# Mutations in a minibinder modelled against Hcp

The starting design was a helical minibinder of 74 residues, modelled against Hcp, the tube protein of the type VI secretion system of Gammaproteobacteria.

Starting design: GEEEERDRAFRARLARAFRMFLAWLKSVPGREMKKRFFKAALRFVRKELKKVRDKRAARRMMRELERLYREMFQ

Target: MADAFLKIGDVKGECSDHEYKEWIEVLSWSWGAHQLGTAGHGTGLGASKVSMNDFSFTMHFCSASPELLLSCCSGHHYPEAKLVMRKPTGKDGGQQKFLEFTFKDVIVSSYQTGGAGEDLPVESLSLNFTSMQQEYFTQDQKGATKSAGKSGWDVKTNKKL

The binder's first two helices lay against the target helix running from Ser65 to Ser74. From binder helix 1, Ala17 and Met20 touched target Cys73, Phe21 covered Pro66, Leu69 and Leu70, and Trp24 reached Thr113 and Glu123 on the neighbouring strands. Val28 and Pro29 in the binder's connecting loop met target Phe61. Binder helix 2 contributed Phe37, Ala40 and Phe44, flanked by salt bridges.

All structures and effects described here came from structure prediction and its scoring of the interface, and none was confirmed by experiment.

## Trial 1: tyrosine in place of Met20

Met20, in binder helix 1, rested against target Cys73. Tyrosine was predicted to improve binding, and this design became the current lead. The ring touched the same cysteine, so the contacts did not explain the gain.

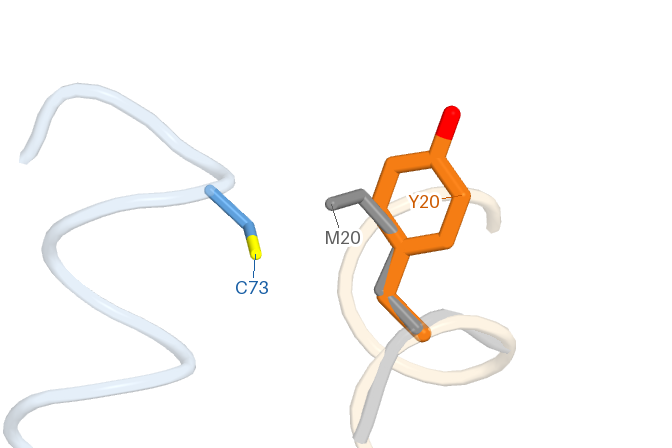
Tyrosine (orange) in place of Met20 (gray), beside target Cys73 (blue). Dashes in these pictures mark polar contacts in a single prediction; only those that persist from model to model count as bonds in the text.

## Trial 2: phenylalanine in place of Leu14, arginine in place of Phe44, glutamine in place of Lys51

Binder Phe44 lay against target Glu67, Leu70 and His76, while Leu14 and Lys51 only grazed target Ser74 and His76, respectively. The combination was predicted to be very harmful and was dropped. The binder could not be placed reliably. Lost aromatic packing was a plausible cause, although this trial did not separate the mutations.

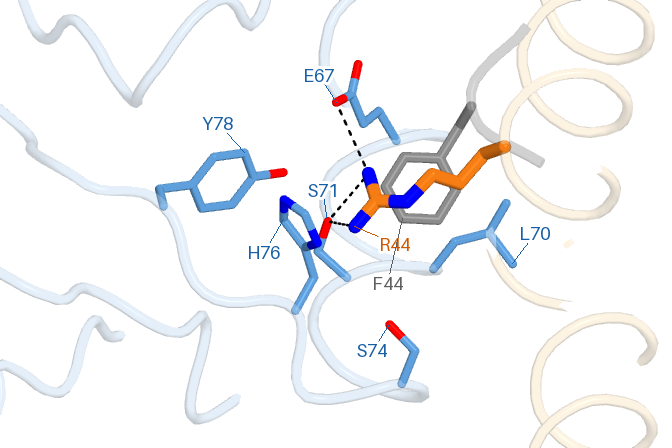
Arginine in place of Phe44, near target Glu67, Leu70 and His76.

## Trial 3: valine in place of Leu68

Leu68, in binder helix 3, had no consistent contact with Hcp. Valine was predicted to be harmless but offered no gain and was not kept. It also stayed clear of the target, which probably explained the tolerance, although binder Ala17 lost contact with target Ser74.

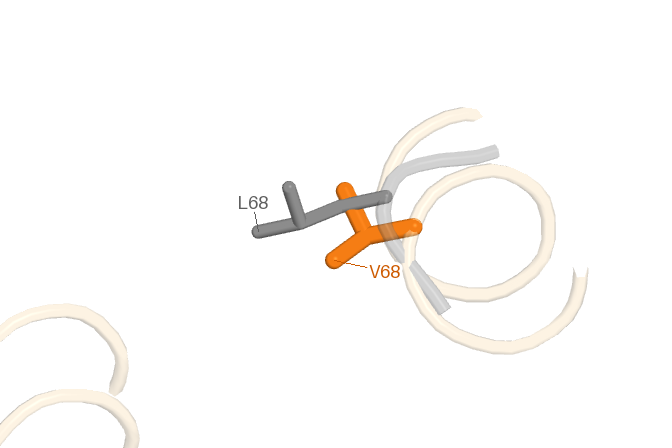
Valine in place of Leu68, with no target residue close enough to draw.

## Trial 4: tryptophan in place of Ala17 and Ala41, threonine in place of Phe44

Binder Ala17 touched target Cys73 and Ser74, Ala41 skimmed Pro66 and Leu70, and Phe44 covered Glu67, Leu70 and His76. The variant was far inferior by the score, and the current lead stood. No dependable binding arrangement emerged. Crowding by either tryptophan or loss of the phenyl ring could have been responsible.

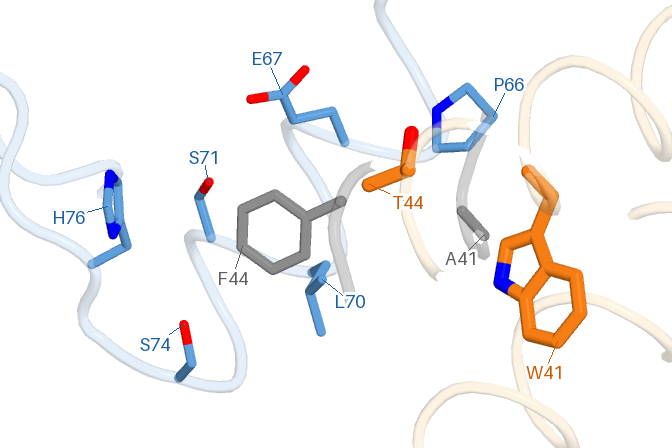
Threonine in place of Phe44 and tryptophan in place of Ala41, near target Pro66, Glu67, Leu70 and His76.

## Trial 5: methionine in place of Phe37

Phe37, in binder helix 2, contacted target Phe61, Cys62, Ser63 and Pro66. Methionine was predicted to weaken binding and was not retained. It reached the same residues, but binder Trp24 lost its hydrogen bond to target Thr113. A flexible chain may have supported this region less well than a flat, rigid ring.

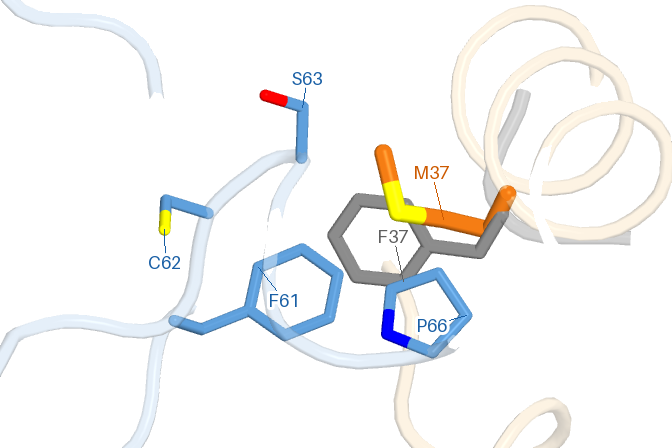
Methionine in place of Phe37, with target Phe61, Cys62, Ser63 and Pro66.

## Trial 6: tyrosine in place of Lys47

Lys47, in binder helix 2, formed a salt bridge with target Asp10. The tyrosine variant was expected to be a much weaker binder and was discarded. Its position on Hcp was uncertain. Removing a positive charge near acidic target residues, or adding a bulky ring there, may have been costly.

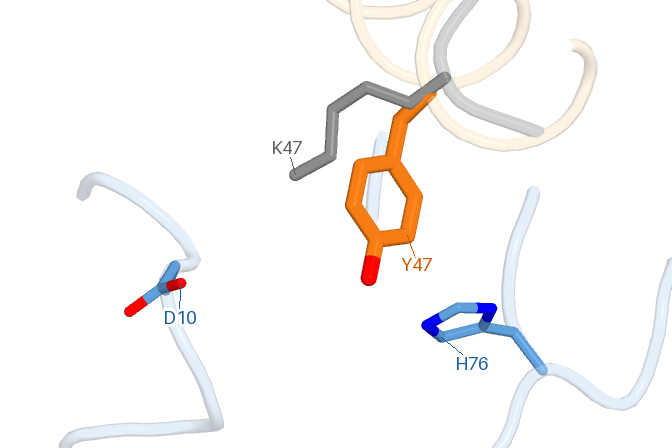
Tyrosine in place of Lys47, with target Asp10 and His76.

## Trial 7: arginine in place of Phe44

Binder Phe44, which lay across target Glu67, Leu70 and His76, was now mutated alone. Arginine was predicted to impair binding severely and was rejected. The complex could not be modelled with confidence, so this mutation sufficed for a loss like that in trial 2. Despite the nearby glutamate, the patch apparently favored a nonpolar ring over a positive charge.

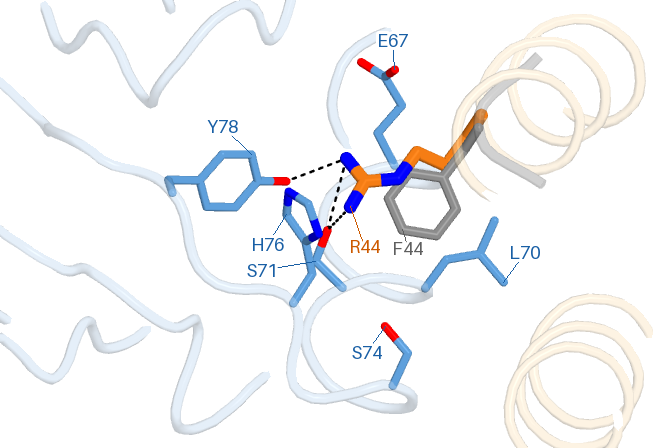
Arginine in place of Phe44, among target residues including Glu67, Leu70, His76 and Tyr78.

## Trial 8: isoleucine in place of Ala40

Ala40, in binder helix 2, touched target Pro66. Isoleucine was predicted to strengthen binding and entered the current lead. It kept the proline contact and also reached target Ser63, suggesting that the larger nonpolar side chain filled space that alanine had left open.

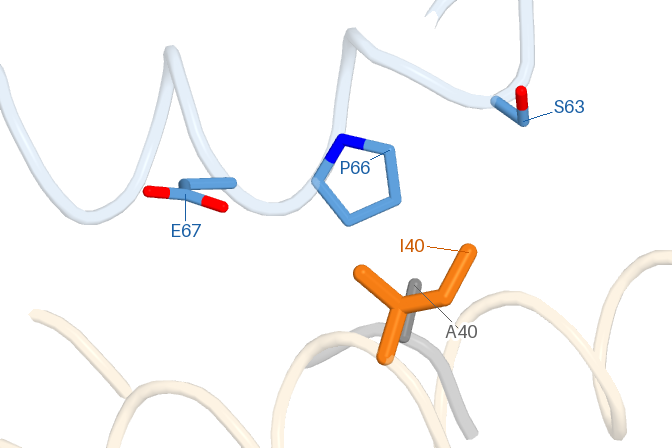
Isoleucine in place of Ala40, with target Ser63, Pro66 and Glu67.

## Trial 9: glutamate in place of Ala17

Ala17, in binder helix 1, sat against target Cys73 and Ser74. Glutamate was predicted to be very harmful and was not kept. The binder had no reliable placement. A close approach suited to a methyl group probably left little room for a longer, charged side chain and the water it needs.

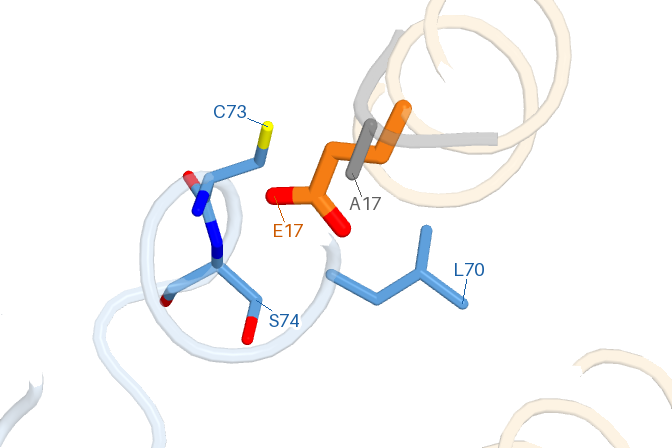
Glutamate in place of Ala17, with target Leu70, Cys73 and Ser74.

## Trial 10: leucine in place of Trp24, arginine in place of Met33, isoleucine in place of Phe37

In the current lead, Trp24 touched target Phe61, Ser65, Pro66 and Leu69 and hydrogen-bonded to Glu123. Binder Phe37 met target Cys62, Ser63 and Pro66, while Met33 had no persistent partner. The variant was far inferior by the score and was set aside. Its interface could not be defined. Removing both rings around target Pro66 was a likely cause, but no mutation could be singled out.

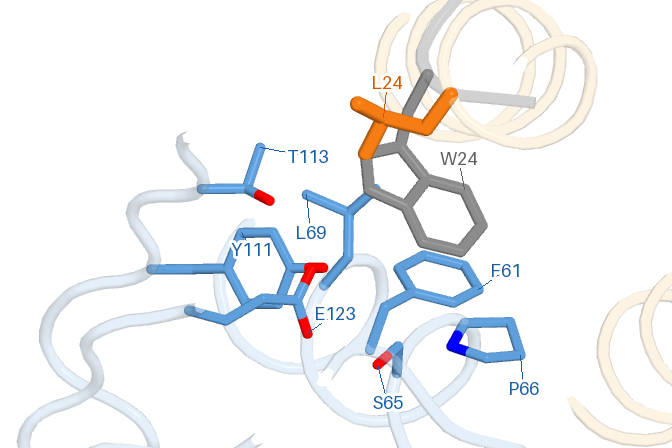
Leucine in place of Trp24, near target Phe61, Pro66, Leu69, Thr113 and Glu123.

## Trial 11: valine in place of Tyr20

Binder Tyr20, introduced in trial 1, leaned on target Cys73. The valine design was superior by the score and became the current lead. Valine kept that contact, binder Met33 gained one with target Phe61, and binder Trp24 lost its hydrogen bond to target Glu123. Since methionine, tyrosine and valine all touched the cysteine, neither contacts nor size readily explained their order.

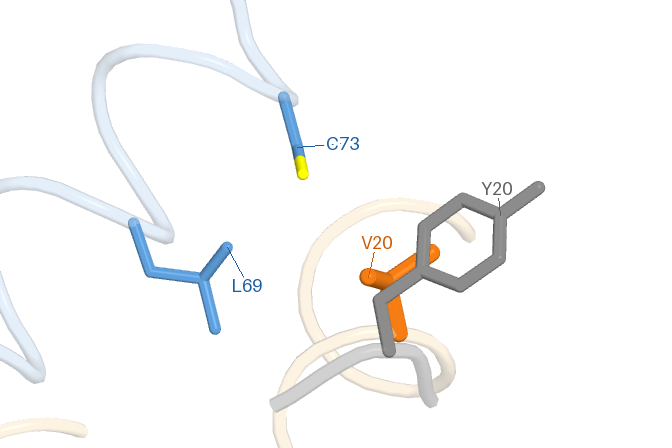
Valine in place of Tyr20, with target Leu69 and Cys73.

## Trial 12: proline in place of Arg13

Arg13, in binder helix 1, touched target Ser74 and hydrogen-bonded to its backbone. Proline was predicted to impair binding and was dropped. It made no lasting target contact, and binder Glu48 stopped packing against target His76. Proline cannot donate a hydrogen bond and tends to distort helices, and either property could have contributed.

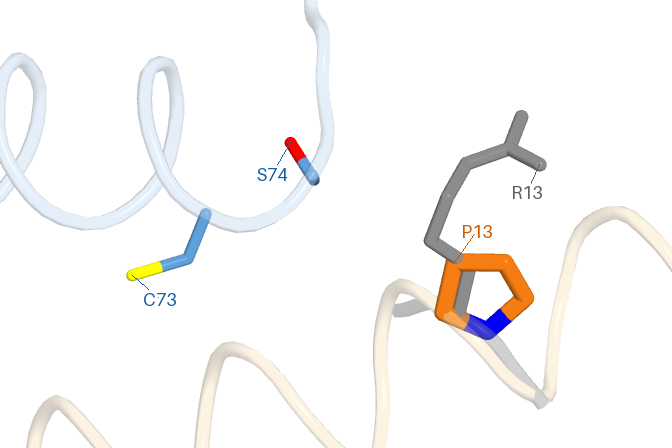
Proline in place of Arg13, with target Cys73 and Ser74.

## Trial 13: leucine in place of Met33, methionine in place of Phe37, lysine in place of Ile40

Along binder helix 2, Met33 touched target Phe61, Phe37 covered Phe61 through Ser63 and Pro66, and Ile40 met Ser63 and Pro66. This variant was expected to be a weaker binder, leaving the current lead unchanged. The new residues kept those partners, except that Met37 missed target Cys62. Methionine there had been unfavorable alone and may have contributed again, while the other effects remained unresolved.

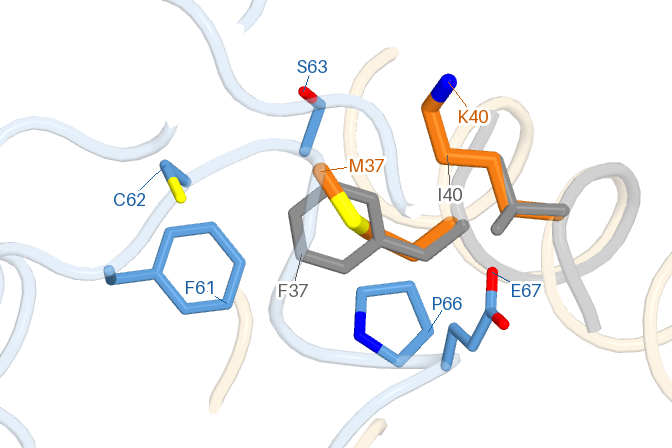
Methionine in place of Phe37 and lysine in place of Ile40, near target Phe61, Cys62, Ser63 and Pro66.

## Trial 14: tyrosine in place of Val28, histidine in place of Arg36, methionine in place of Phe37

Binder loop residue Val28 touched target Phe61, Arg36 formed a salt bridge with target Glu14, and Phe37 covered target Phe61 through Ser63 and Pro66. Together the mutations were predicted to weaken binding greatly, and none was kept. Tyr28 reached target Phe61 and Pro121, His36 hydrogen-bonded to target Ser63 with the salt bridge gone, and Met37 missed target Cys62. Binder Pro29 also lost target Leu120. A shifted loop or the lost charge may have compounded the cost of methionine.

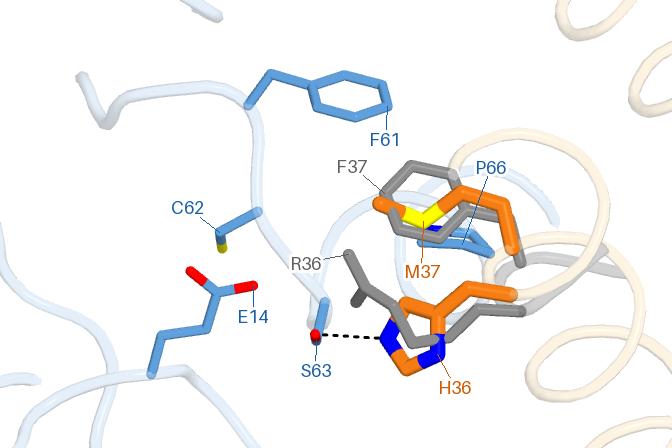
Methionine in place of Phe37 and histidine in place of Arg36, near target Glu14, Phe61, Ser63 and Pro66.

## Trial 15: leucine in place of Ser27, arginine in place of Lys35 and Lys47

Binder Ser27 in helix 1 and Lys35 in helix 2 had no stable target contacts, while Lys47 paired with target Asp10. The set was predicted to be helpful and passed into the current lead. Leu27 packed against target Phe61 and Thr113, Arg47 formed a salt bridge with target Glu67, and Arg35 remained unengaged. Binder Trp24 regained its hydrogen bond to target Glu123, while Arg13 and Met33 lost packing against target Ser74 and Phe61, respectively. The added nonpolar surface or the new charge pair could have helped, but neither was tested alone.

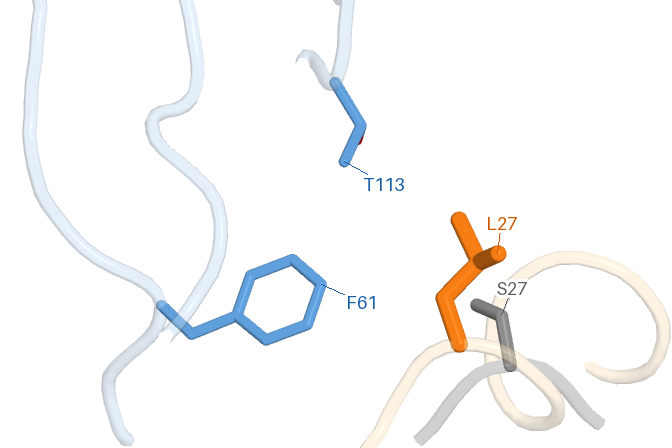
Leucine in place of Ser27, with target Phe61 and Thr113.

## Trial 16: glutamine in place of Leu68

Leu68, in binder helix 3, still lay outside the interface. Glutamine was essentially equivalent by the score and was not adopted. It made no regular target contact, although binder Arg36 formed a salt bridge with target Glu14. As with valine, distance from Hcp probably explained the indifference.

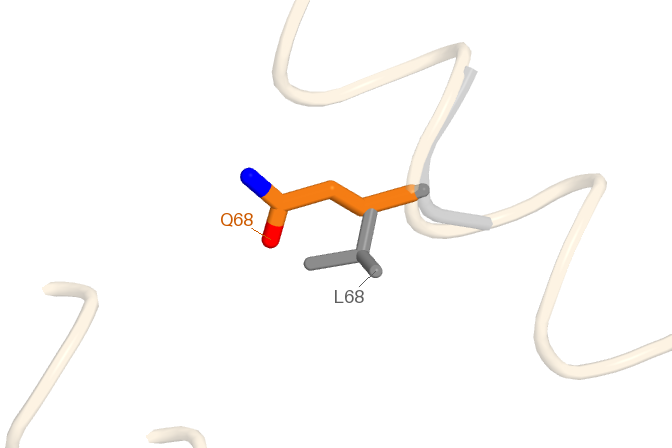
Glutamine in place of Leu68, with no target residue near enough to show.

## Trial 17: methionine in place of Ala41

Ala41, in binder helix 2, only brushed target Pro66 and Leu70. Methionine was predicted to impair binding severely, and the current lead was retained. No well-defined complex resulted. Alanine's light contact may have concealed a confined space in which a longer side chain crowded the target or neighbouring binder residues.

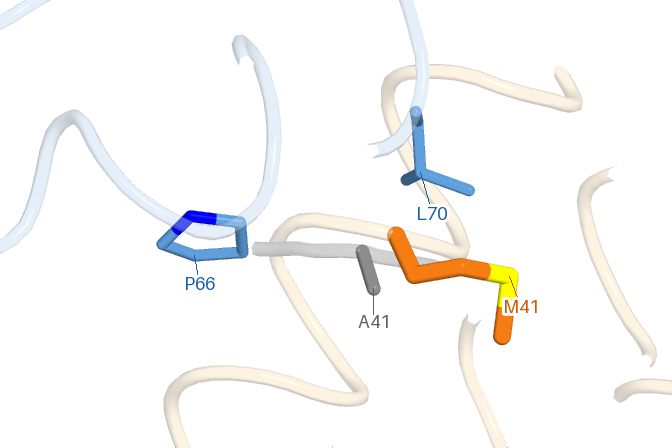
Methionine in place of Ala41, with target Pro66 and Leu70.

## Trial 18: methionine in place of Trp24

Trp24, in binder helix 1, contacted target Phe61, Ser65 and Leu69 and hydrogen-bonded to Thr113 and Glu123. The methionine variant was expected to be a much weaker binder and was rejected. Met24 touched target Phe61, Pro66 and Leu69 but made neither hydrogen bond. Binder Phe21 lost target Leu69, and Leu27 lost target Thr113. Contacts gained by binder Arg13, Val20 and Arg36 did not compensate. The site probably depended on the indole's combination of a broad ring and a hydrogen bond donor.

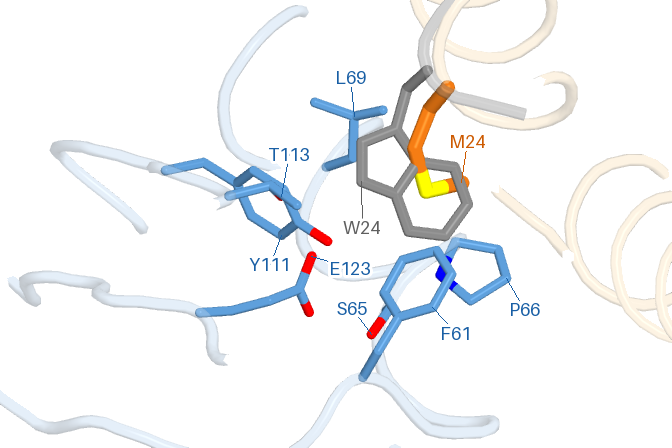
Methionine in place of Trp24, near target Phe61, Leu69, Thr113 and Glu123.

## The final design and the target's preferences

The best design came from trial 15 and was far superior to the start by the score. It carried valine in place of Met20, leucine in place of Ser27, isoleucine in place of Ala40, and arginine in place of Lys35 and Lys47.

Final design: GEEEERDRAFRARLARAFRVFLAWLKLVPGREMKRRFFKIALRFVRRELKKVRDKRAARRMMRELERLYREMFQ

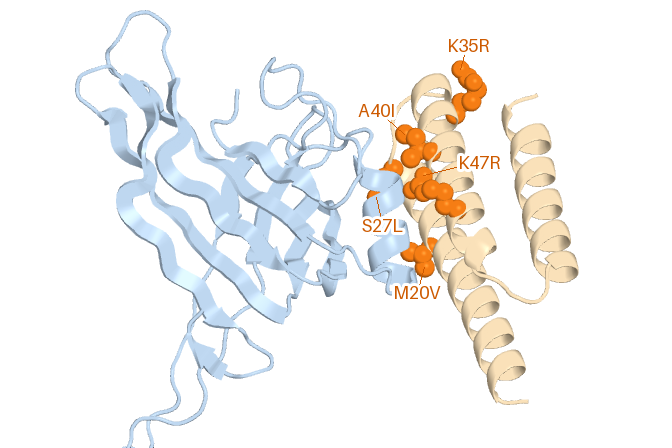
The final complex, with Hcp in pale blue, the binder in pale orange and side chains differing from the start as orange spheres.

The predictions favored aromatic binder residues along the target helix: Trp24 beside target Phe61 and within reach of Thr113 and Glu123, Phe37 against Cys62 and Pro66, and Phe44 over Leu70 and His76. Binder Phe21 shared this surface but was never varied. Around this core they favored branched nonpolar residues, namely Val20, Ile40 and, within a combined change, Leu27. At the edges they favored Arg13 beside the backbone of target Ser74 and a positive residue at binder position 47, near target Asp10 or Glu67. Binder position 68 mattered little.

The predictions disfavored trading the tested core rings for aliphatic or charged side chains, placing proline at binder position 13, and placing tyrosine at 47. Binder positions 17 and 41 fared best as alanine, and every variant that enlarged either was predicted to bind much more weakly.